# Mutating a nanobody against a cyanobacterial PH domain-containing protein

The target was a PH domain-containing protein from Cyanobacteriota.

Target sequence: MPTNEERYRKWVNHVRNRIAEEPRQKAWVIEKECWKLIDLAIDPICSDEKVKRMLTLILDDSDMQLLEELSPFDEGDISQASLLVRKVKTRLISDLQG

Starting nanobody, numbered sequentially rather than by an antibody scheme: QVQLQESGGGLVQAGGSLRLSCTTSGLTSSIAIMSWFRQAPGEEREFVGAIFRSDGDTDYADSVKGRFTISRDNAKNTFYLQMNSLKTEDTAVYYCAADKLGSSYYSDDADYWGQGTQVTVSS

Folding the sequences together gives this model.
């Protein structure tokens, strides 16, 4: 079964493939993919527990607790979500260069 | 629902400057990406630049880098495209566009589009 590290590496490769499809919009693709990952983790109907576990590789315990409290439709929570997205984006950009 | 309206287009001489505005209304606090695109007659729509909510960073097409700047005035719910050192090749209809949280992230196009404003650069 895939480890969290294997899931993360597959996700990075997915983003790399998306960039290859739209190379003139690389930064735009990266932003959309990072928001999608957070949205999948906080989906009110079917949050993805595998995505949440994978996010523990990037986010600390207090970030993960914030993630559990977020709602995609609460404008205040969405402002705090962008802080989590920035952490994910920073890690992704670093790993795309390696 | 997000609504977008461009303004500020017009006729300008090569080497000149022009500032476009994009006024946003509706669920504007949920906007994650604001973008500018342009389309010249007979050509495909072309990415110009974007500003990202996650970190406030911007990105630009190579053809406009160093000449165009995107900015935001939160008090007015308005995004700007400052265009300097304009060339005849910049002649196009300019569109502002937005992506919001909770929309389709797999689309190649932005979620919301303005109606466009014409920019004409004369020699």
């Amino acid at each position: 079964m895939p480890t969290n590290e294997e899931r993360y590496r597959k996700w990075v490769n997915h983003v790399r493939n998306r960039i290859a499809e739209e190379p003139r919009q690389k930064a735009w693709v990266i932003e959309k993919e990072c928001w999608k990952l957070i949205d999948l983790a906080i989906d009110p109907i079917c949050s993805d527990e595998k995505v949440k576990r994978m996010l523990t590789l990037i986010l600390d315990d207090s970030d993960m607790q914030l993630l559990e409290e977020l709602s995609p439709f609460d404008e205040g929570d969405i402002s705090q979500a962008s802080l989590l997205v920035r952490k994910v984006k920073t890690r992704l950009i670093s790993d795309l260069q390696g | 629902q997000v609504q977008l309206q461009e303004s500020g287009g017009g006729l300008v001489q090569a080497g000149g400057s022009l500032r476009l505005s994009c006024t946003t209304s509706g669920l504007t606090s949920s906007i994650a990406i604001m973008s500018w695109f342009r389309q010249a007659p007979g050509e495909e729509r072309e990415f110009v630049g974007a500003i990202f909510r996650s970190d406030g960073d911007t990105d630009y097409a190579d053809s406009v880098k160093g000449r165009f700047t995107i900015s935001r005035d939160n008090a007015k719910n308005t995004f700007y495209l400052q265009m300097n050192s304009l060339k005849t090749e910049d002649t196009a209809v300019y569109y502002c566009a937005a992506d919001k949280l909770g929309s389709s992230y797999y689309s190649d196009d932005a979620d919301y589009w303005g109606q466009g404003t014409q920019v004409t650069v004369s020699s």

All structures and binding effects described here were computed, so however reasonable they look, they remain predictions.

## CDR1 and CDR2 near target W28 and K89

Trial 1 made the binder mutation S35->T, which ranked lower than the starting design. This CDR1 serine had only grazed target W28, and the variant could not be placed reliably on the target. Threonine's extra methyl group may have been hard to accommodate, but so faint a contact explains little.

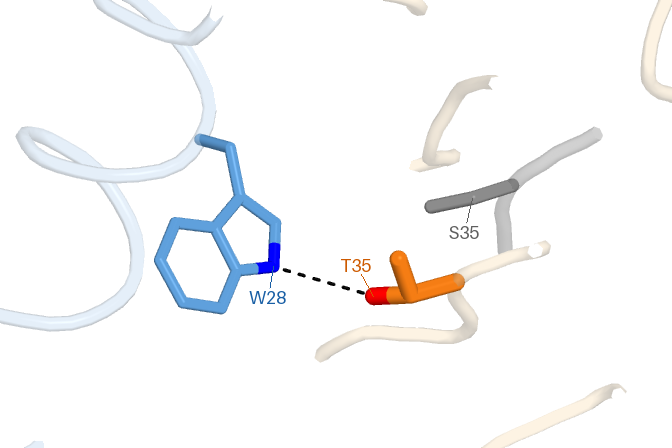
S35->T near target W28, with the old side chain in gray, the new one in orange and target residues in blue. Only one of the repeated predictions is pictured each time, with dashes for its possible hydrogen bonds; the text counts only contacts that most of the models share.

In trial 2, D55->L in CDR2 also scored below the start. The aspartate had rested against target R86 and formed a salt bridge with target K89, despite lying near the like-charged target E31. Leucine left the binding mode uncertain, suggesting that the salt bridge was worth more than relief from that repulsion.

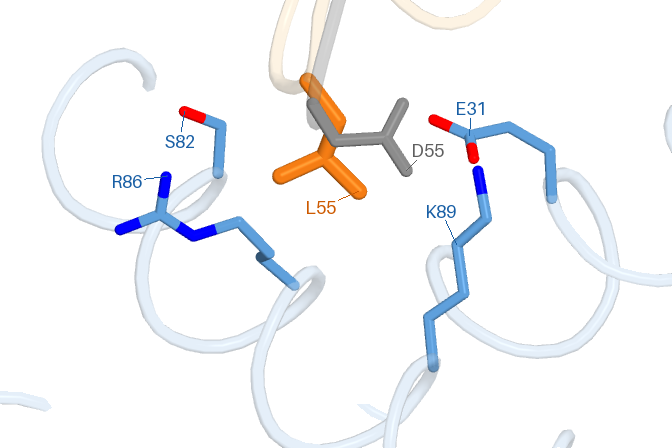
D55->L laid onto the earlier design's pose, with target E31, S82, R86 and K89.

## CDR3 around target K32 and W35

Trial 3 tested D99->G, a poorer predicted binder than the start. Binder D99 had packed against target K32 and paired with its positive charge. Glycine offers neither bulk nor charge, and no dependable complex emerged.

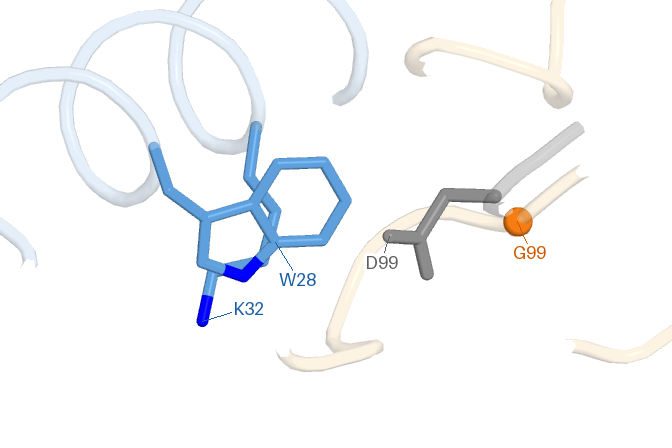
D99->G with target W28 and K32.

D109->G, in trial 4, ranked about level with the start and was not kept. This CDR3 aspartate had merely brushed target W28 and K32, while the glycine made a backbone hydrogen bond to K32. Unlike binder D99, this acidic side chain appeared dispensable.

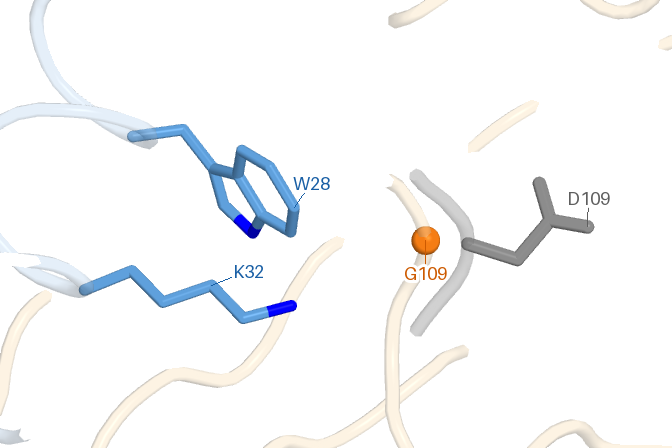
D109->G with target W28 and K32.

With D99->N in trial 5, the design scored below the start. Asparagine is close to aspartate in size and can still form hydrogen bonds, yet the model found no convincing pose. That pointed to the negative charge facing target K32 as the important feature.

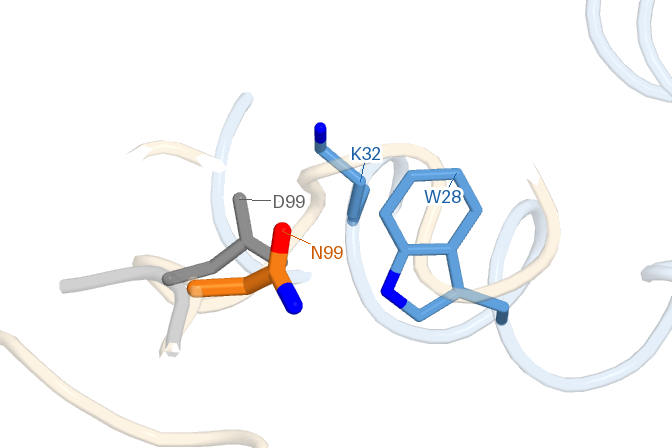
D99->N overlaid on the earlier design's pose, with target W28 and K32.

Trial 6 introduced L101->P and ranked lower than the start. The CDR3 leucine had lain against a hydrophobic patch of target W35, P72 and I78. Proline has less reach and constrains the backbone, either of which could explain why the variant had no well-defined placement.

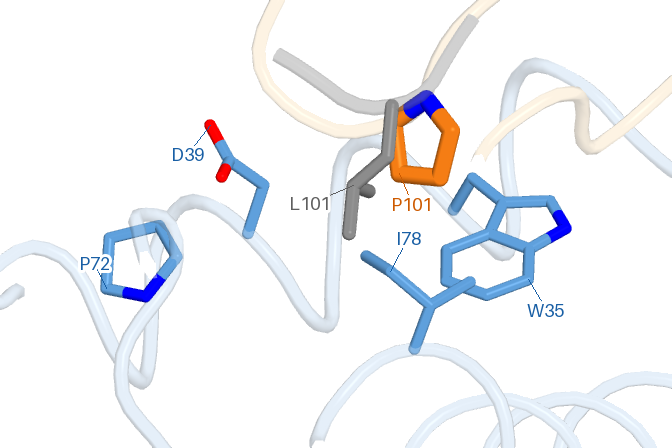
L101->P with target W35, D39, P72 and I78.

L101->T, in trial 7, likewise gave a poorer predicted binder. Short, polar threonine also left the pose unresolved. Together, the two substitutions suggested that the patch around target W35 needed a sizeable nonpolar side chain.

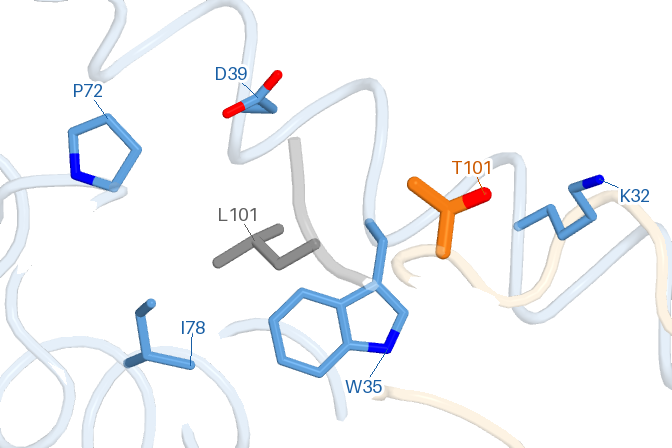
L101->T laid onto the earlier design's pose, with target K32, W35, D39, P72 and I78.

In trial 8, D99->I scored below the start, which remained the best design so far. Isoleucine could in principle pack along the hydrocarbon stem of target K32, but it cannot form a salt bridge, and no reliable pose was found. Tiny, polar and hydrophobic replacements had now all fared similarly, probably because each removed the charge.

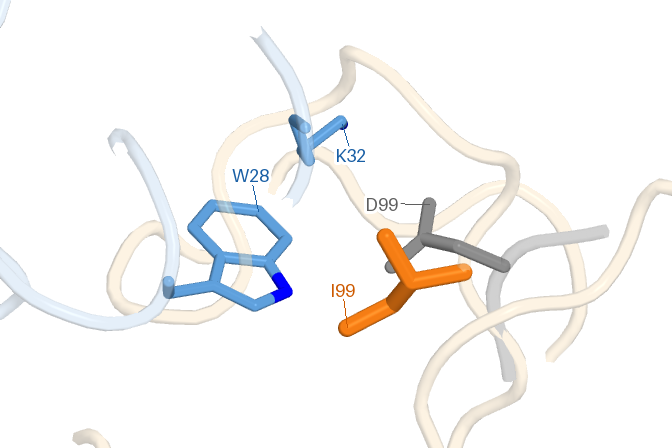
D99->I overlaid on the earlier design's pose, with target W28 and K32.

## CDR1 against target W35

Trial 9 made A32->Y in CDR1 and ranked far higher than the start, becoming the best design so far. Both alanine and tyrosine packed against target W35, but an aromatic ring can cover much more of a tryptophan than a methyl group can. That broader contact was the likely source of the gain. Binder Y105 also picked up a contact with target L40.

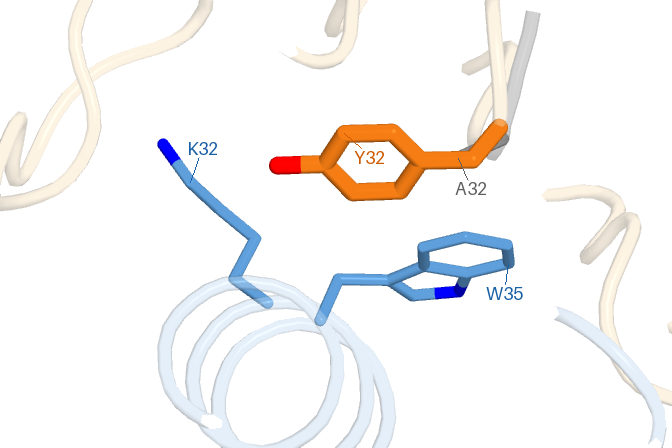
A32->Y with target K32 and W35.

## The loops around target Q25 to W28, D39 and R18

Trial 10 added R53->S + D59->E + D109->S to the tyrosine variant and produced a better predicted binder, so all three were carried forward. In CDR2, binder D59 had only packed against target A27. Glutamate, one carbon longer, also touched target Q25 and formed hydrogen bonds to the backbone of target K26, A27 and W28. Backbone NH groups at the start of a helix often make good partners for a carboxylate.

Binder R53, also in CDR2, gave up packing on target I78 and a hydrogen bond to target S79, leaving a serine that only skimmed target E31 and S82. Binder S109 kept the backbone hydrogen bond to target K32 that D109 had made in the tyrosine variant, while binder Y105 lost target L40. The glutamate offered the most appealing explanation, but no mutation was isolated.

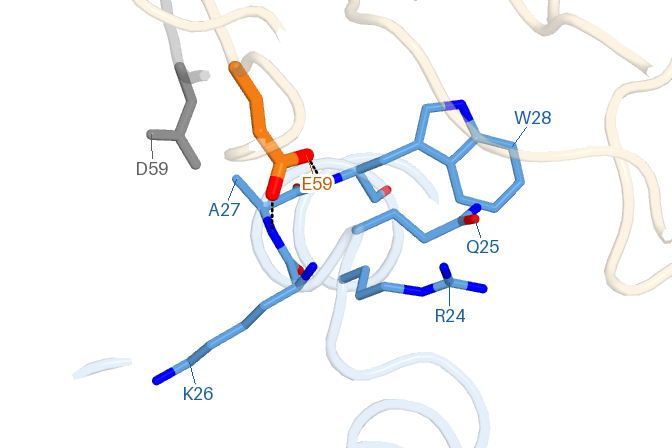
D59->E with target R24, Q25, K26, A27 and W28.

In trial 11, I33->L + L101->I + D108->A scored about the same as the best design so far and was set aside. In CDR1, binder L33 retained target W28 and K32 but lost E31. Binder L101 had by now been packing on target W35, D39, I42 and P72, of which isoleucine kept W35 and I42. In CDR3, binder A108 held a backbone hydrogen bond to target R18 but lost the packing and salt bridge there, while also escaping the like charge of target E33.

New hydrogen bonds linked binder S35 to target W28, and the backbones of binder S103 and Y105 to target D39 and K36, respectively. Gains and losses may have cancelled.

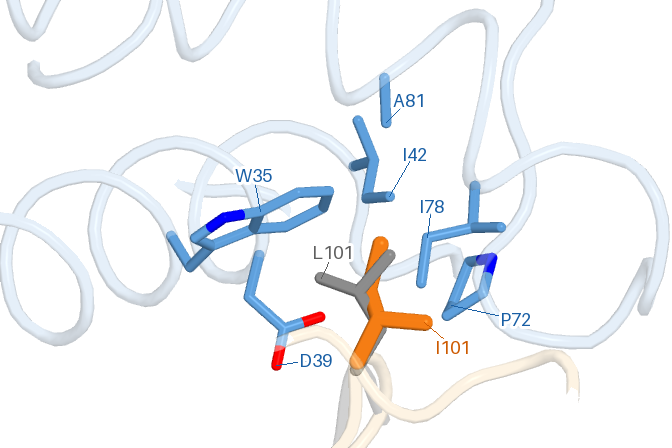
L101->I with target W35, D39, I42, P72, I78 and A81.

## CDR2 and its neighbors along the target helix from A27 to D39

F52->W, in trial 12, ranked far lower than the best design so far. The CDR2 phenylalanine had nestled against target A27, W28 and E31, whereas tryptophan yielded no trustworthy complex. Its larger double ring may not have fitted the space.

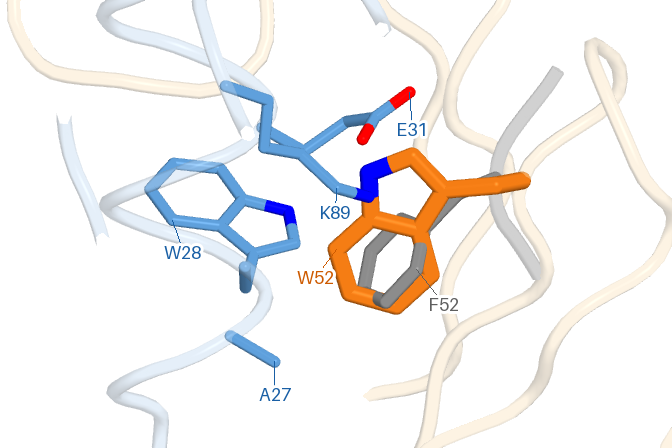
F52->W laid onto the earlier design's pose, with target A27, W28, E31 and K89.

Trial 13 combined E59->D + D99->G + A110->L and gave a much poorer predicted binder than the best design so far. Shortening binder residue 59 left only the contact with target A27, without the backbone hydrogen bonds. Binder G99 lost the salt bridge to target K32 and made no stable contact. In CDR3, binder L110 packed on target W28, which alanine had hardly reached.

The nanobody also shifted. Binder Y32 took over contacts with target E31 and K32 from binder I33, binder F37 met target W28, and binder F47 left target Q25. The lost polar interactions plausibly outweighed the new packing, though the blame could not be divided among the mutations.

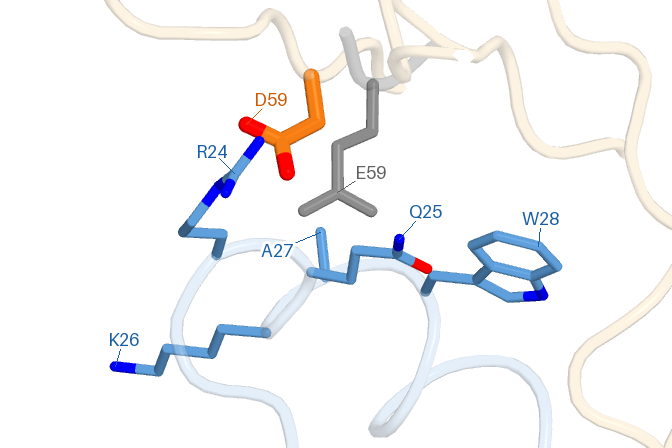
E59->D with target R24, Q25, K26, A27 and W28.

For trial 14, Y32->V + D99->G + A110->L scored far below the best design so far. The variant lacked both the ring against target W35 and the charge facing target K32, and it had no credible pose. Either loss could have contributed, and the effect of binder L110 alone remained unknown.

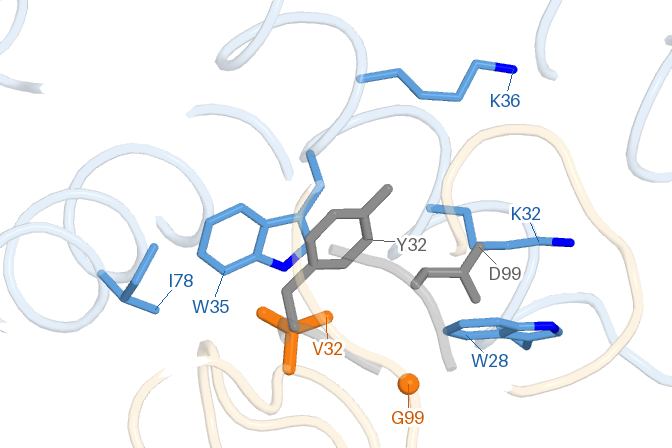
Y32->V and D99->G with target W28, K32, W35, K36 and I78.

Trial 15 tried Y32->R alone, which ranked far lower than the best design so far. Arginine still packed on target W35 and even added a salt bridge to target D39. However, binder L101 lost its contact with D39, and binder D108 lost its packing and backbone hydrogen bond with target R18. A flexible, charged chain apparently could not replace the aromatic ring, and it may have disturbed CDR3.

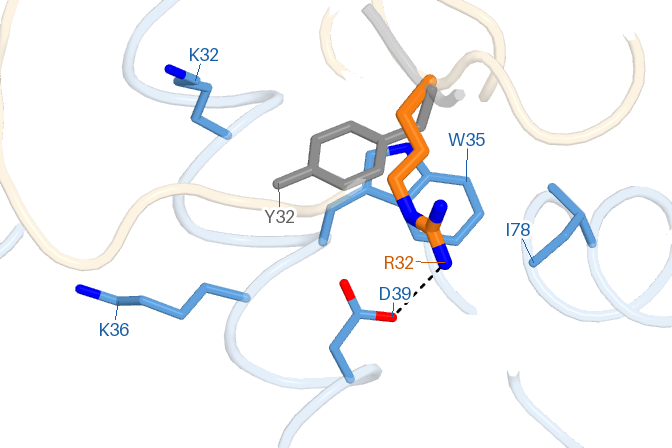
Y32->R with target K32, W35, K36, D39 and I78.

In trial 16, F52->M was a much poorer predicted binder than the best design so far. Methionine is hydrophobic but flexible and has no flat face, and the variant's placement was uncertain. With tryptophan also disfavored, the site at target A27, W28 and E31 seemed to select for phenylalanine's particular size and shape.

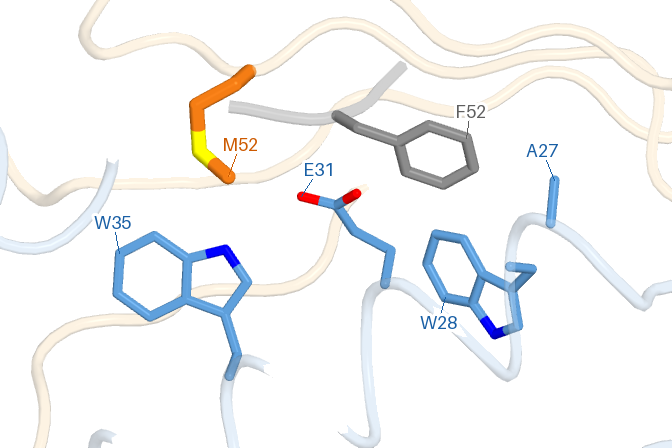
F52->M with target A27, W28, E31 and W35.

## The interface as a whole

The best design overall came from trial 10 and carried A32->Y + R53->S + D59->E + D109->S. It ranked far higher than the start, and its interface was modelled with confidence.

Final sequence: QVQLQESGGGLVQAGGSLRLSCTTSGLTSSIYIMSWFRQAPGEEREFVGAIFSSDGDTEYADSVKGRFTISRDNAKNTFYLQMNSLKTEDTAVYYCAADKLGSSYYSDSADYWGQGTQVTVSS

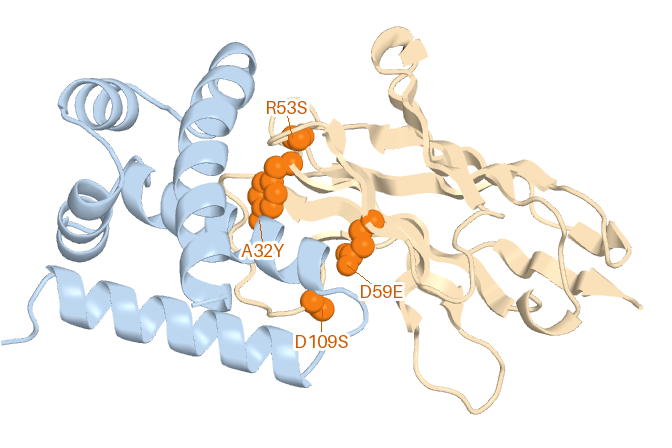
The whole final complex, with the target in pale blue, the binder in pale orange and the side chains that differ from the start as orange spheres.

The predictions favored a binder that covered the target's exposed tryptophans with well-fitted side chains. That meant tyrosine at binder position 32 against target W35, phenylalanine at 52 against target A27, W28 and E31, and a sizeable aliphatic residue such as leucine at 101 beside target W35, I42 and P72.

Around this packing, they favored acidic residues: aspartate at binder position 99 for target K32, aspartate at 55 for target K89 and, less certainly, glutamate at 59 to reach the backbone of target K26 to W28. Binder position 109 tolerated small neutral residues, consistent with its contact through the backbone.

The changes to avoid, by these predictions, were removing the charge at binder position 55 or 99, placing proline or threonine at 101, swapping the ring at 52 for tryptophan or methionine, putting arginine at 32, and putting threonine at 35.